Biochemist: The target is a bacterial KTSC domain-containing protein: MSAKEDKFKEIFFTIKEELPSASLEIEADNVSITINSNNPDPTKISMEVTDHVYRVIYWDGYAINEYYDYQNFNKALKKFRKFSEKALINIKKFGIK

The starting antibody Fv, numbered sequentially along each chain, is: VH: DVQLVESGGGLVQPGGSLRLSCTVSGINLKYSLMTWVRQAPGKGLEYIGYIDFDGNTDYADSVKGRFTISKDTSKNTVYLQMNSLRAEDTAVYYCARLNYLLKLLKLWGQGTLVTVSS VL: DIQMTQSPSTLSASVGDRVTITCQSSQNFGEYNFLSWYQQKPGKAPKLLIYWADRLESGVPSRFSGSGSGTEFTLTISSLQPDDFATYYCAGYFDSYTVTFGQGTKLEIK

Backbone model:
Amino acid sequence: MSAKEDKFKEIFFTIKEELPSASLEIEADNVSITINSNNPDPTKISMEVTDHVYRVIYWDGYAINEYYDYQNFNKALKKFRKFSEKALINIKKFGIK
Amino acid sequence: DVQLVESGGGLVQPGGSLRLSCTVSGINLKYSLMTWVRQAPGKGLEYIGYIDFDGNTDYADSVKGRFTISKDTSKNTVYLQMNSLRAEDTAVYYCARLNYLLKLLKLWGQGTLVTVSS
Amino acid sequence: DIQMTQSPSTLSASVGDRVTITCQSSQNFGEYNFLSWYQQKPGKAPKLLIYWADRLESGVPSRFSGSGSGTEFTLTISSLQPDDFATYYCAGYFDSYTVTFGQGTKLEIK
Repeated sequence: MSAKEDKFKEIFFTIKEELPSASLEIEADNVSITINSNNPDPTKISMEVTDHVYRVIYWDGYAINEYYDYQNFNKALKKFRKFSEKALINIKKFGIK
Repeated sequence: DVQLVESGGGLVQPGGSLRLSCTVSGINLKYSLMTWVRQAPGKGLEYIGYIDFDGNTDYADSVKGRFTISKDTSKNTVYLQMNSLRAEDTAVYYCARLNYLLKLLKLWGQGTLVTVSS
Repeated sequence: DIQMTQSPSTLSASVGDRVTITCQSSQNFGEYNFLSWYQQKPGKAPKLLIYWADRLESGVPSRFSGSGSGTEFTLTISSLQPDDFATYYCAGYFDSYTVTFGQGTKLEIK
């Protein structure tokens, strides 16, 4: 879905401007932004879709793994944006983990 | 290389109209949130308005109803349409890219001068 | 209606001086302190120095520092250099994408 893909690209290119190591993967049931580093399990924001549920996940690359479930894409996207903001702020404060 | 280039400034009479352009390169306007900021001679910076990814706009009260922000993503260009111009609108007009996740304006153009005078 | 008030409006100082510029907000910033400091020289666009009240932008000399939270914020230059004579603006982010600027502080050579 190109309109939904554009929404993830808005977030991704904003992150990549500050963090050139960022990558975006868009698959049928999963979208993820990864902040690549020497960490084998790096910071990642993702949205997984299963049976009408959008799960939005934030892994901080260190200790915190948060998720929320939504039935509405726009609510899920809003959370994905908030997790992306949180990830970018944390990395700018403390460095890539 | 990211570059923002404003153009279209000039001399205009009170009550007149002028359209400014901001052409971006090195980034894709489709995925950018753009802001207009102006500076009257010898004065401080003043927020004018923004246009988001979906074309939604916001305006400072000082220009609301007179100024309109629009964009053409195929030309990688943002526009500021200024109507009913007044002497107090005399300023250098900057476009800038908002990093909306970090809440900061890091990328700025060099500005274009608008002079409103009889 | 949000106001950002800088003091002083004009500051005269000598090379080597420690200078301090204050920014006061009419509204509390909350958790993230989305307050930035900009330097501007005549005929040039503003340049970002400090973001989130106290974070130094890449490439900015370490003699610049920021502090504060809530409604009161400070920009400090620890040892003034000739290149630092400019006008300084604080800027706050309180809404979705709207930015409010302070009125500016002109730093002049004594």

Where do they meet?

Structural biologist: On a helical, highly charged surface. I'll label antibody residues VH or VL; the rest are the target's. VH faces the stretch from D6 to E18 and reaches across to R81, E85 and L88, while VL covers I89, K92 and K93. All structures and binding outcomes here are computed, with no experiment behind them. Each trial is compared with the template, the best design so far.

Biochemist: The first trial combines VH K30Y, F53L and N99G, one in each heavy-chain CDR. What happens?

Structural biologist: Computed binding falls sharply, and the model cannot place the antibody reliably. In the template, VH K30 forms a salt bridge with D6, VH F53 rests against E10, and VH N99 grazes T14, E17 and E18. Losing a charge pair while loosening CDR-H3 with glycine could hurt, but the effects cannot be separated.

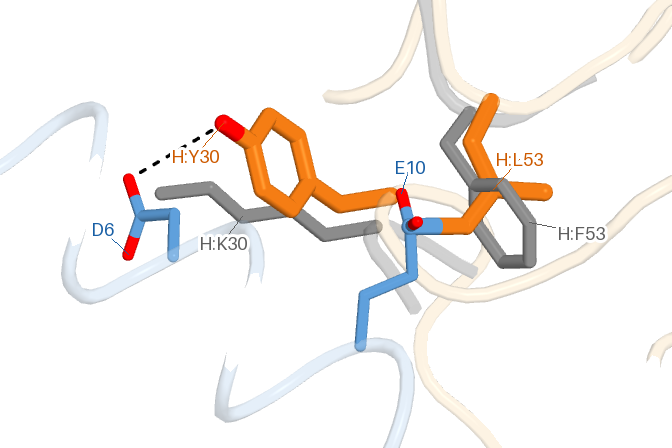
VH K30Y and F53L near D6 and E10, with old side chains gray, new ones orange and target residues blue. In every panel, a dashed line is a polar contact in that particular model; the discussion ignores those that don't recur across predictions.

Biochemist: What about VH N99D and K106R, both in CDR-H3?

Structural biologist: The calculation strongly disfavors them and finds no dependable pose. Aspartate would bring negative charge toward E17 and E18. Arginine keeps the charge that pairs VH K106 with E18, though its broader tip may fit differently.

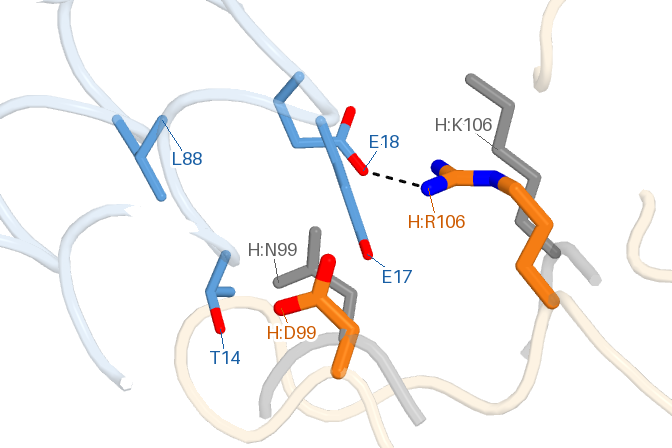
VH N99D and K106R with T14, E17, E18 and L88.

Biochemist: And VH Y100W with L101R, in the same loop?

Structural biologist: That is expected to be a much weaker binder, with an uncertain pose. VH Y100 lies against T14 and R81, and VH L101 against T14, E85 and L88. A larger ring and a charge replacing leucine may both disturb that packing between helices.

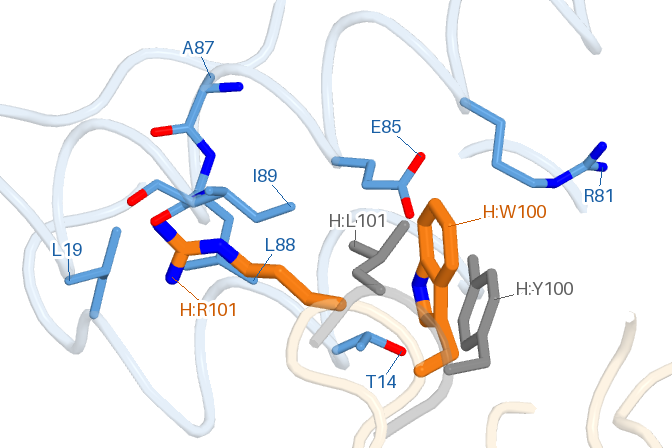
VH Y100W and L101R overlaid on the template's pose, near T14, R81, E85 and L88.

Biochemist: Suppose VH N99D comes with VL F34S, in CDR-L1.

Structural biologist: Computed binding goes down. VH D99 sits near E18, where repulsion is plausible. VL F34 only brushed E85, and serine makes no lasting contact. VL W52, in CDR-L2, also slips off K92 and K93, so the cost may be shared.

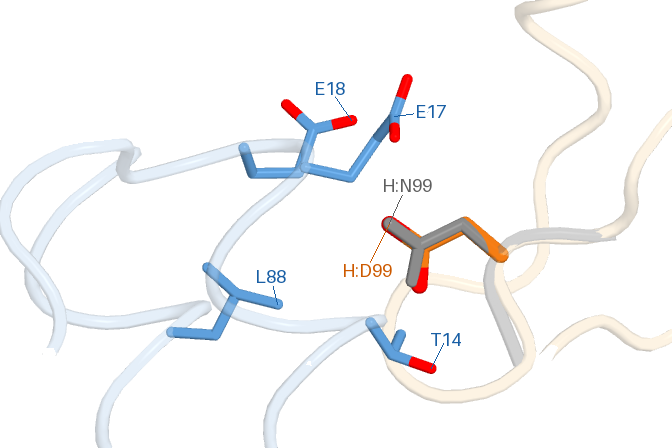
VH N99D with T14, E17, E18 and L88.

Biochemist: How does VH L102A, in CDR-H3, fare with VL F34Y?

Structural biologist: The calculation favors it, and both changes enter the template. VH L102 pressed against E18, L88 and K92, whereas alanine just reaches L88. VL Y34 hydrogen-bonds to E85, which phenylalanine cannot do, and rests on I89. VH L101 leaves L88, but VH N99 gains hydrogen bonds to E17 and the T14 backbone. Less bulk may let the loop settle, although neither change is tested alone.

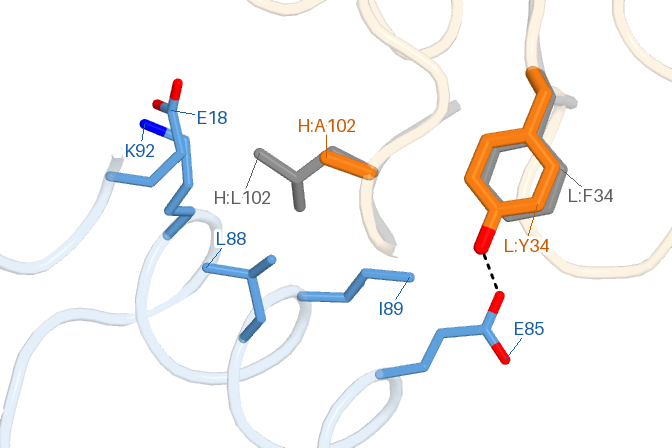
VH L102A and VL F34Y among E18, E85, L88, I89 and K92.

Biochemist: Next is VH L101R with VL R55N, in CDR-L2.

Structural biologist: Computed binding drops steeply, leaving no trustworthy pose. VH L101 now nestles against T14, I15 and E85, and VL R55 lies along K93. Even with E85 nearby, arginine may be a poor substitute in a partly hydrophobic spot.

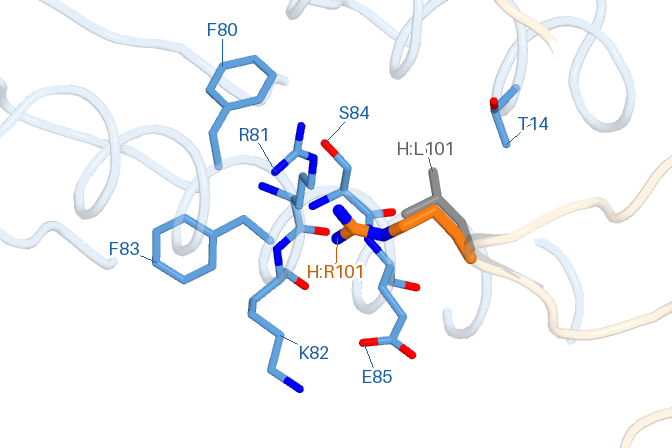
VH L101R overlaid on the template's pose, near T14, R81, S84 and E85.

Biochemist: What do VH N99F and VL Y34N do?

Structural biologist: They are heavily disfavored by the calculation, and the placement is unresolved. A phenylalanine side chain cannot supply the hydrogen bonds of VH N99 to T14 and E17. Asparagine may also be too short to replace VL Y34 at E85 and I89.

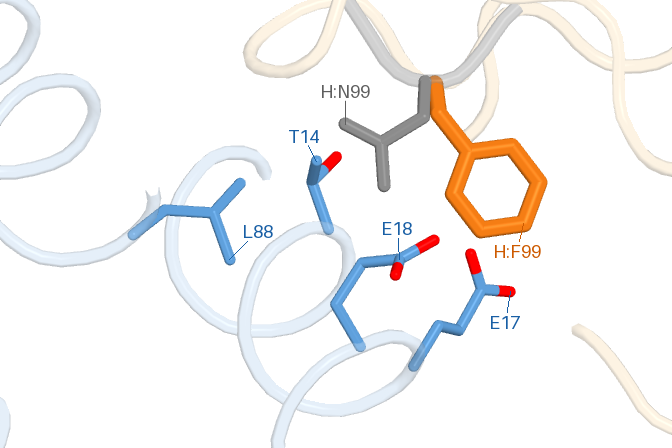
VH N99F with T14, E17, E18 and L88.

Biochemist: And VL Y34N together with VL Y32F, also in CDR-L1, and VL R55P?

Structural biologist: Computed binding is essentially unchanged, so the template stays. VL N34 loses steady contact, VL F32 keeps I89 but leaves E85, and VL P55 still meets K93. VL W52 picks up L88, perhaps compensating. The VL Y34 hydrogen bond therefore looks dispensable here, which casts more suspicion on VH N99F in the previous trial.

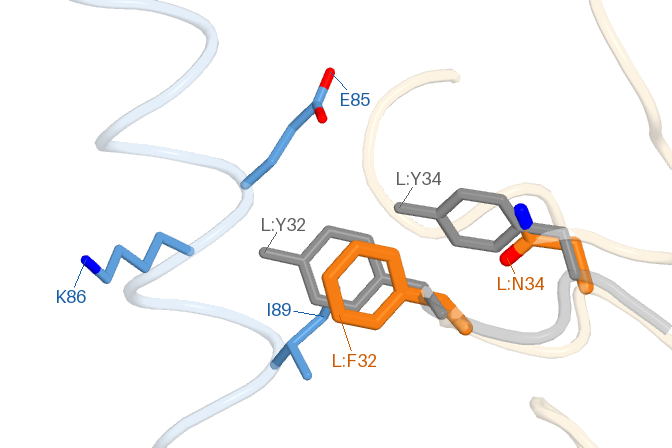
VL Y32F and Y34N beside E85, K86 and I89.

Biochemist: Then comes VL Y32F with VH K106Y and L107F, in CDR-H3.

Structural biologist: A far weaker binder is expected. The salt bridge from VH K106 to E18 disappears, and tyrosine finds no steady partner. VH F107 leans on E17, which leucine hardly reached, and VL F32 trades E85 for K93 while keeping I89. Since VL Y32F was tolerated in other company, I suspect the lost charge pair.

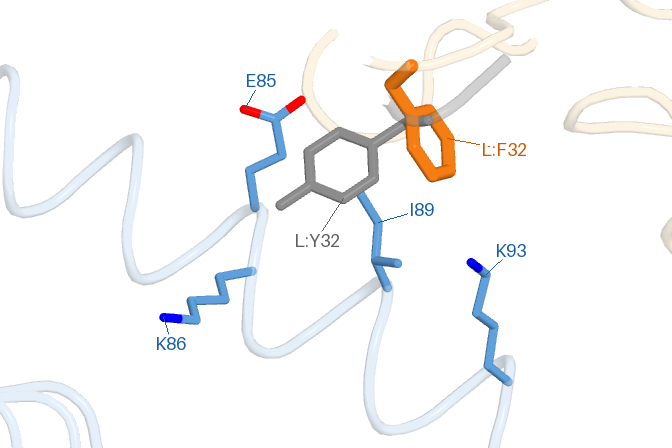
VL Y32F with E85, K86, I89 and K93.

Biochemist: What about VH L101R and A102L with the framework change VL Y51Q?

Structural biologist: The calculation strongly disfavors that set and yields no reliable pose. It restores bulk where alanine skims L88 and removes the VL Y51 ring from K92. All the VH L101R variants lose a dependable pose, which implicates that arginine, though it never appears alone.

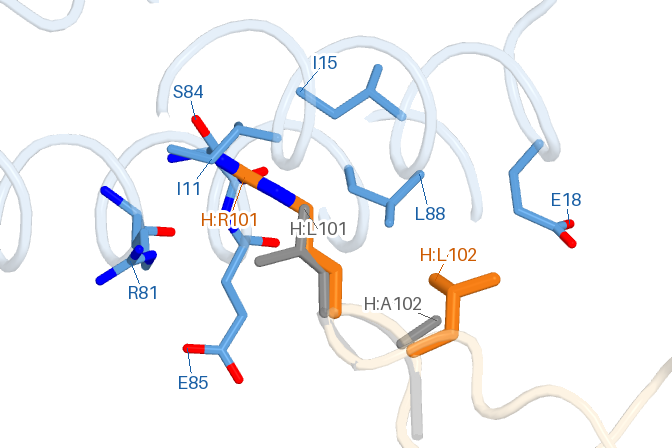
VH L101R and A102L overlaid on the template's pose, near I15, E18, E85 and L88.

Biochemist: How about two arginines in CDR-H3, VH Y100R and L104R?

Structural biologist: Computed binding goes far down. VH R100 replaces the ring on T14 and pairs with E10, but sits near R81. VH R104 pairs with E18, which leucine only grazed, but approaches K92, and VH K106 loses its own bridge to E18. With acids and bases so close together, the new attractions seem to bring repulsion and competition.

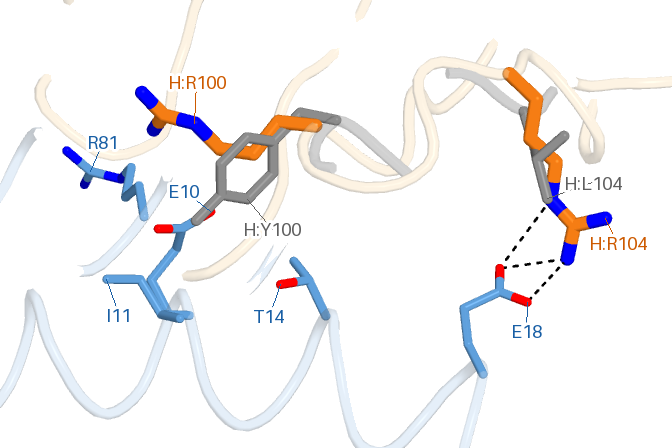
VH Y100R and L104R with E10, I11, T14, E18 and R81.

Biochemist: And VL R55Y with VL T98A, in CDR-L3?

Structural biologist: This is expected to be a stronger binder, and it becomes the template. VL Y55 lies against both K92 and K93, where arginine met only K93. A neutral ring plausibly suits the lysines' hydrocarbon stems better than another positive charge. VL Y51 leaves K92, while VL D54 gains a salt bridge to K93 and VH Y100 a hydrogen bond to the I11 backbone. VL position 98 has no steady contact either way, so its share is unknown.

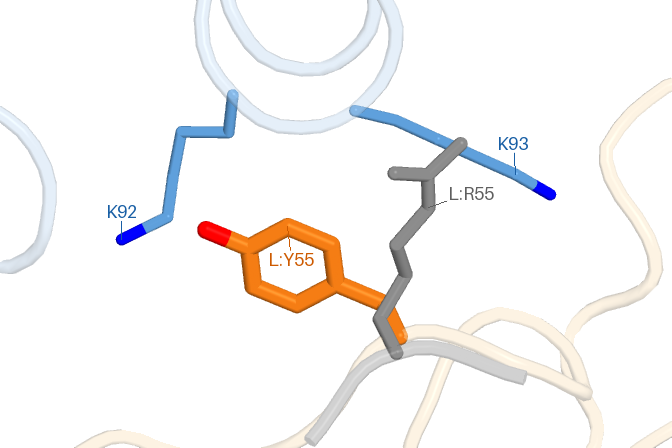
VL R55Y beside K92 and K93.

Biochemist: What happens with VH Y31H, in CDR-H1, plus VH K106Y?

Structural biologist: Computed binding declines greatly. VH Y31 hydrogen-bonds to D6 and spreads over D6, K9, E10 and F13, while the smaller histidine keeps only E10. VH Y106 hydrogen-bonds to E17, but the E18 salt bridge is gone again. Both losses probably matter.

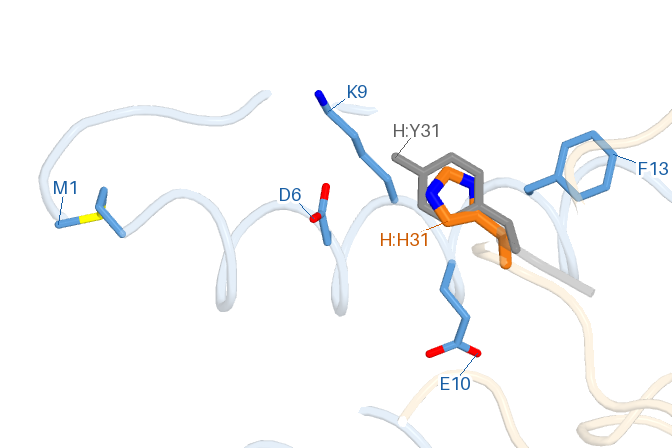
VH Y31H with D6, K9, E10 and F13.

Biochemist: Take VH N56D in CDR-H2, VH R97H in CDR-H3 and VL D54S in CDR-L2.

Structural biologist: The calculation favors them, and all three join the template. VH H97 hydrogen-bonds to E17 and packs against it, replacing arginine's salt bridge. VL S54 gives up the bridge to K93, and VH position 56 stays without steady contact. VH K103 also loses its bridge to E85, but VH A102 settles on L88, VH L104 settles on E18, and VH Y100 swaps its I11 hydrogen bond for one to E10. Closer packing may outweigh the lost charge pairs, though no single change can take the credit.

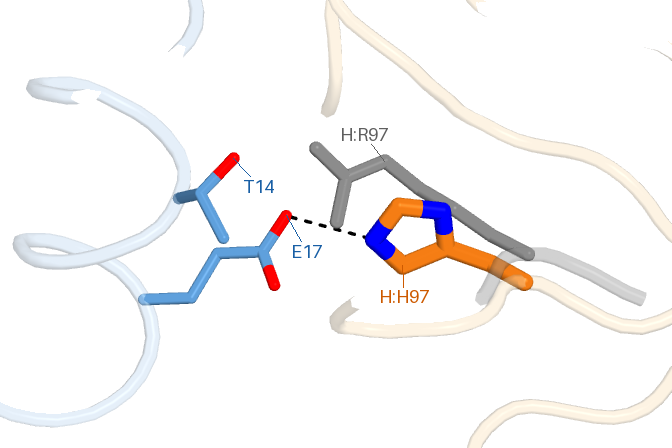
VH R97H near T14 and E17.

Biochemist: What about VH F53N and Y100E with VL Y55N?

Structural biologist: That is expected to bind much more weakly. VH Y100 hydrogen-bonded to both E10 and R81 and covered T14, whereas glutamate pairs with R81 but puts like charge beside E10. VH N53 adds a hydrogen bond to its E10 contact, and VL N55 only brushes the lysines. As with arginine, a charge at VH position 100 seems to suit one neighbor at the other's expense.

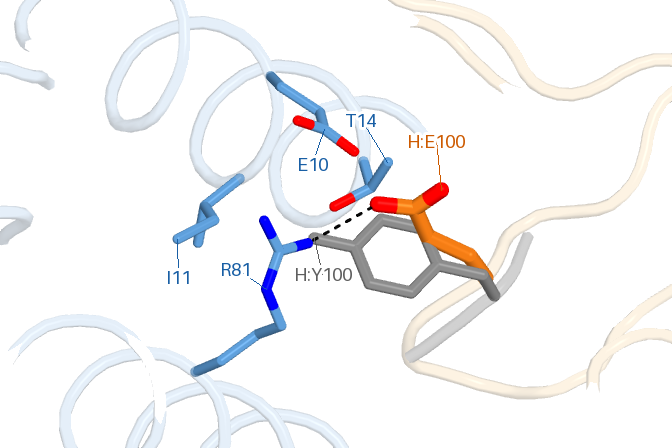
VH Y100E among E10, I11, T14 and R81.

Biochemist: And VH F53Y and H97N with VL Y55D?

Structural biologist: Computed binding goes down. VH Y53 reaches R81 as well as E10, and VL D55 exchanges packing on K93 for a salt bridge. VH N97, however, scarcely meets E17. The lost histidine and tyrosine contacts may be worth more than those gains.

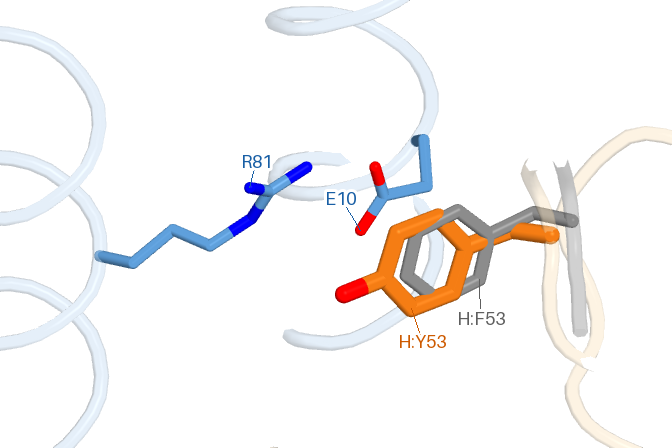
VH F53Y with E10 and R81.

Biochemist: Which design comes out best overall?

Structural biologist: The one carrying VH N56D, R97H and L102A with VL F34Y, D54S, R55Y and T98A. It has a confidently modelled interface and is expected to be a far stronger binder than the start: VH: DVQLVESGGGLVQPGGSLRLSCTVSGINLKYSLMTWVRQAPGKGLEYIGYIDFDGDTDYADSVKGRFTISKDTSKNTVYLQMNSLRAEDTAVYYCAHLNYLAKLLKLWGQGTLVTVSS VL: DIQMTQSPSTLSASVGDRVTITCQSSQNFGEYNYLSWYQQKPGKAPKLLIYWASYLESGVPSRFSGSGSGTEFTLTISSLQPDDFATYYCAGYFDSYAVTFGQGTKLEIK

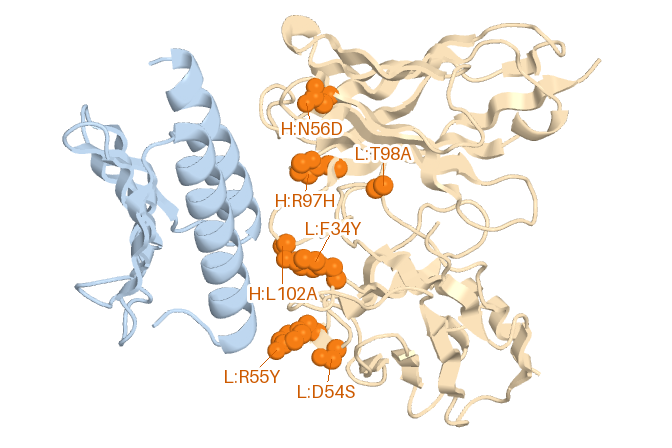
The final complex, with the target pale blue, the antibody pale orange and side chains differing from the start as orange spheres.

Biochemist: So what does this target want from a binder?

Structural biologist: Bearing in mind that the changes come in groups, the predictions favor a closely fitted CDR-H3. That means histidine at VH 97 and a small neutral amide at VH 99 for E17, tyrosine at VH 100 between E10 and R81, leucine at VH 101 against T14 and I15, a small residue at VH 102 over L88, and lysine at VH 106 for E18.

On one flank, they favor keeping the broad contact of VH Y31, with VH K30 and D54 pairing with D6 and K7. On the other, the best design lays aromatic rings from VL Y32, Y34, Y51, W52 and Y55 across I89, K92 and K93, although VL 32, 34 and 55 show some latitude.

They argue against charge at VH 100, arginine at VH 101, an acid or bulky ring at VH 99, and replacing VH K106. On this surface of mixed charges, an extra salt bridge is no guarantee of better computed binding.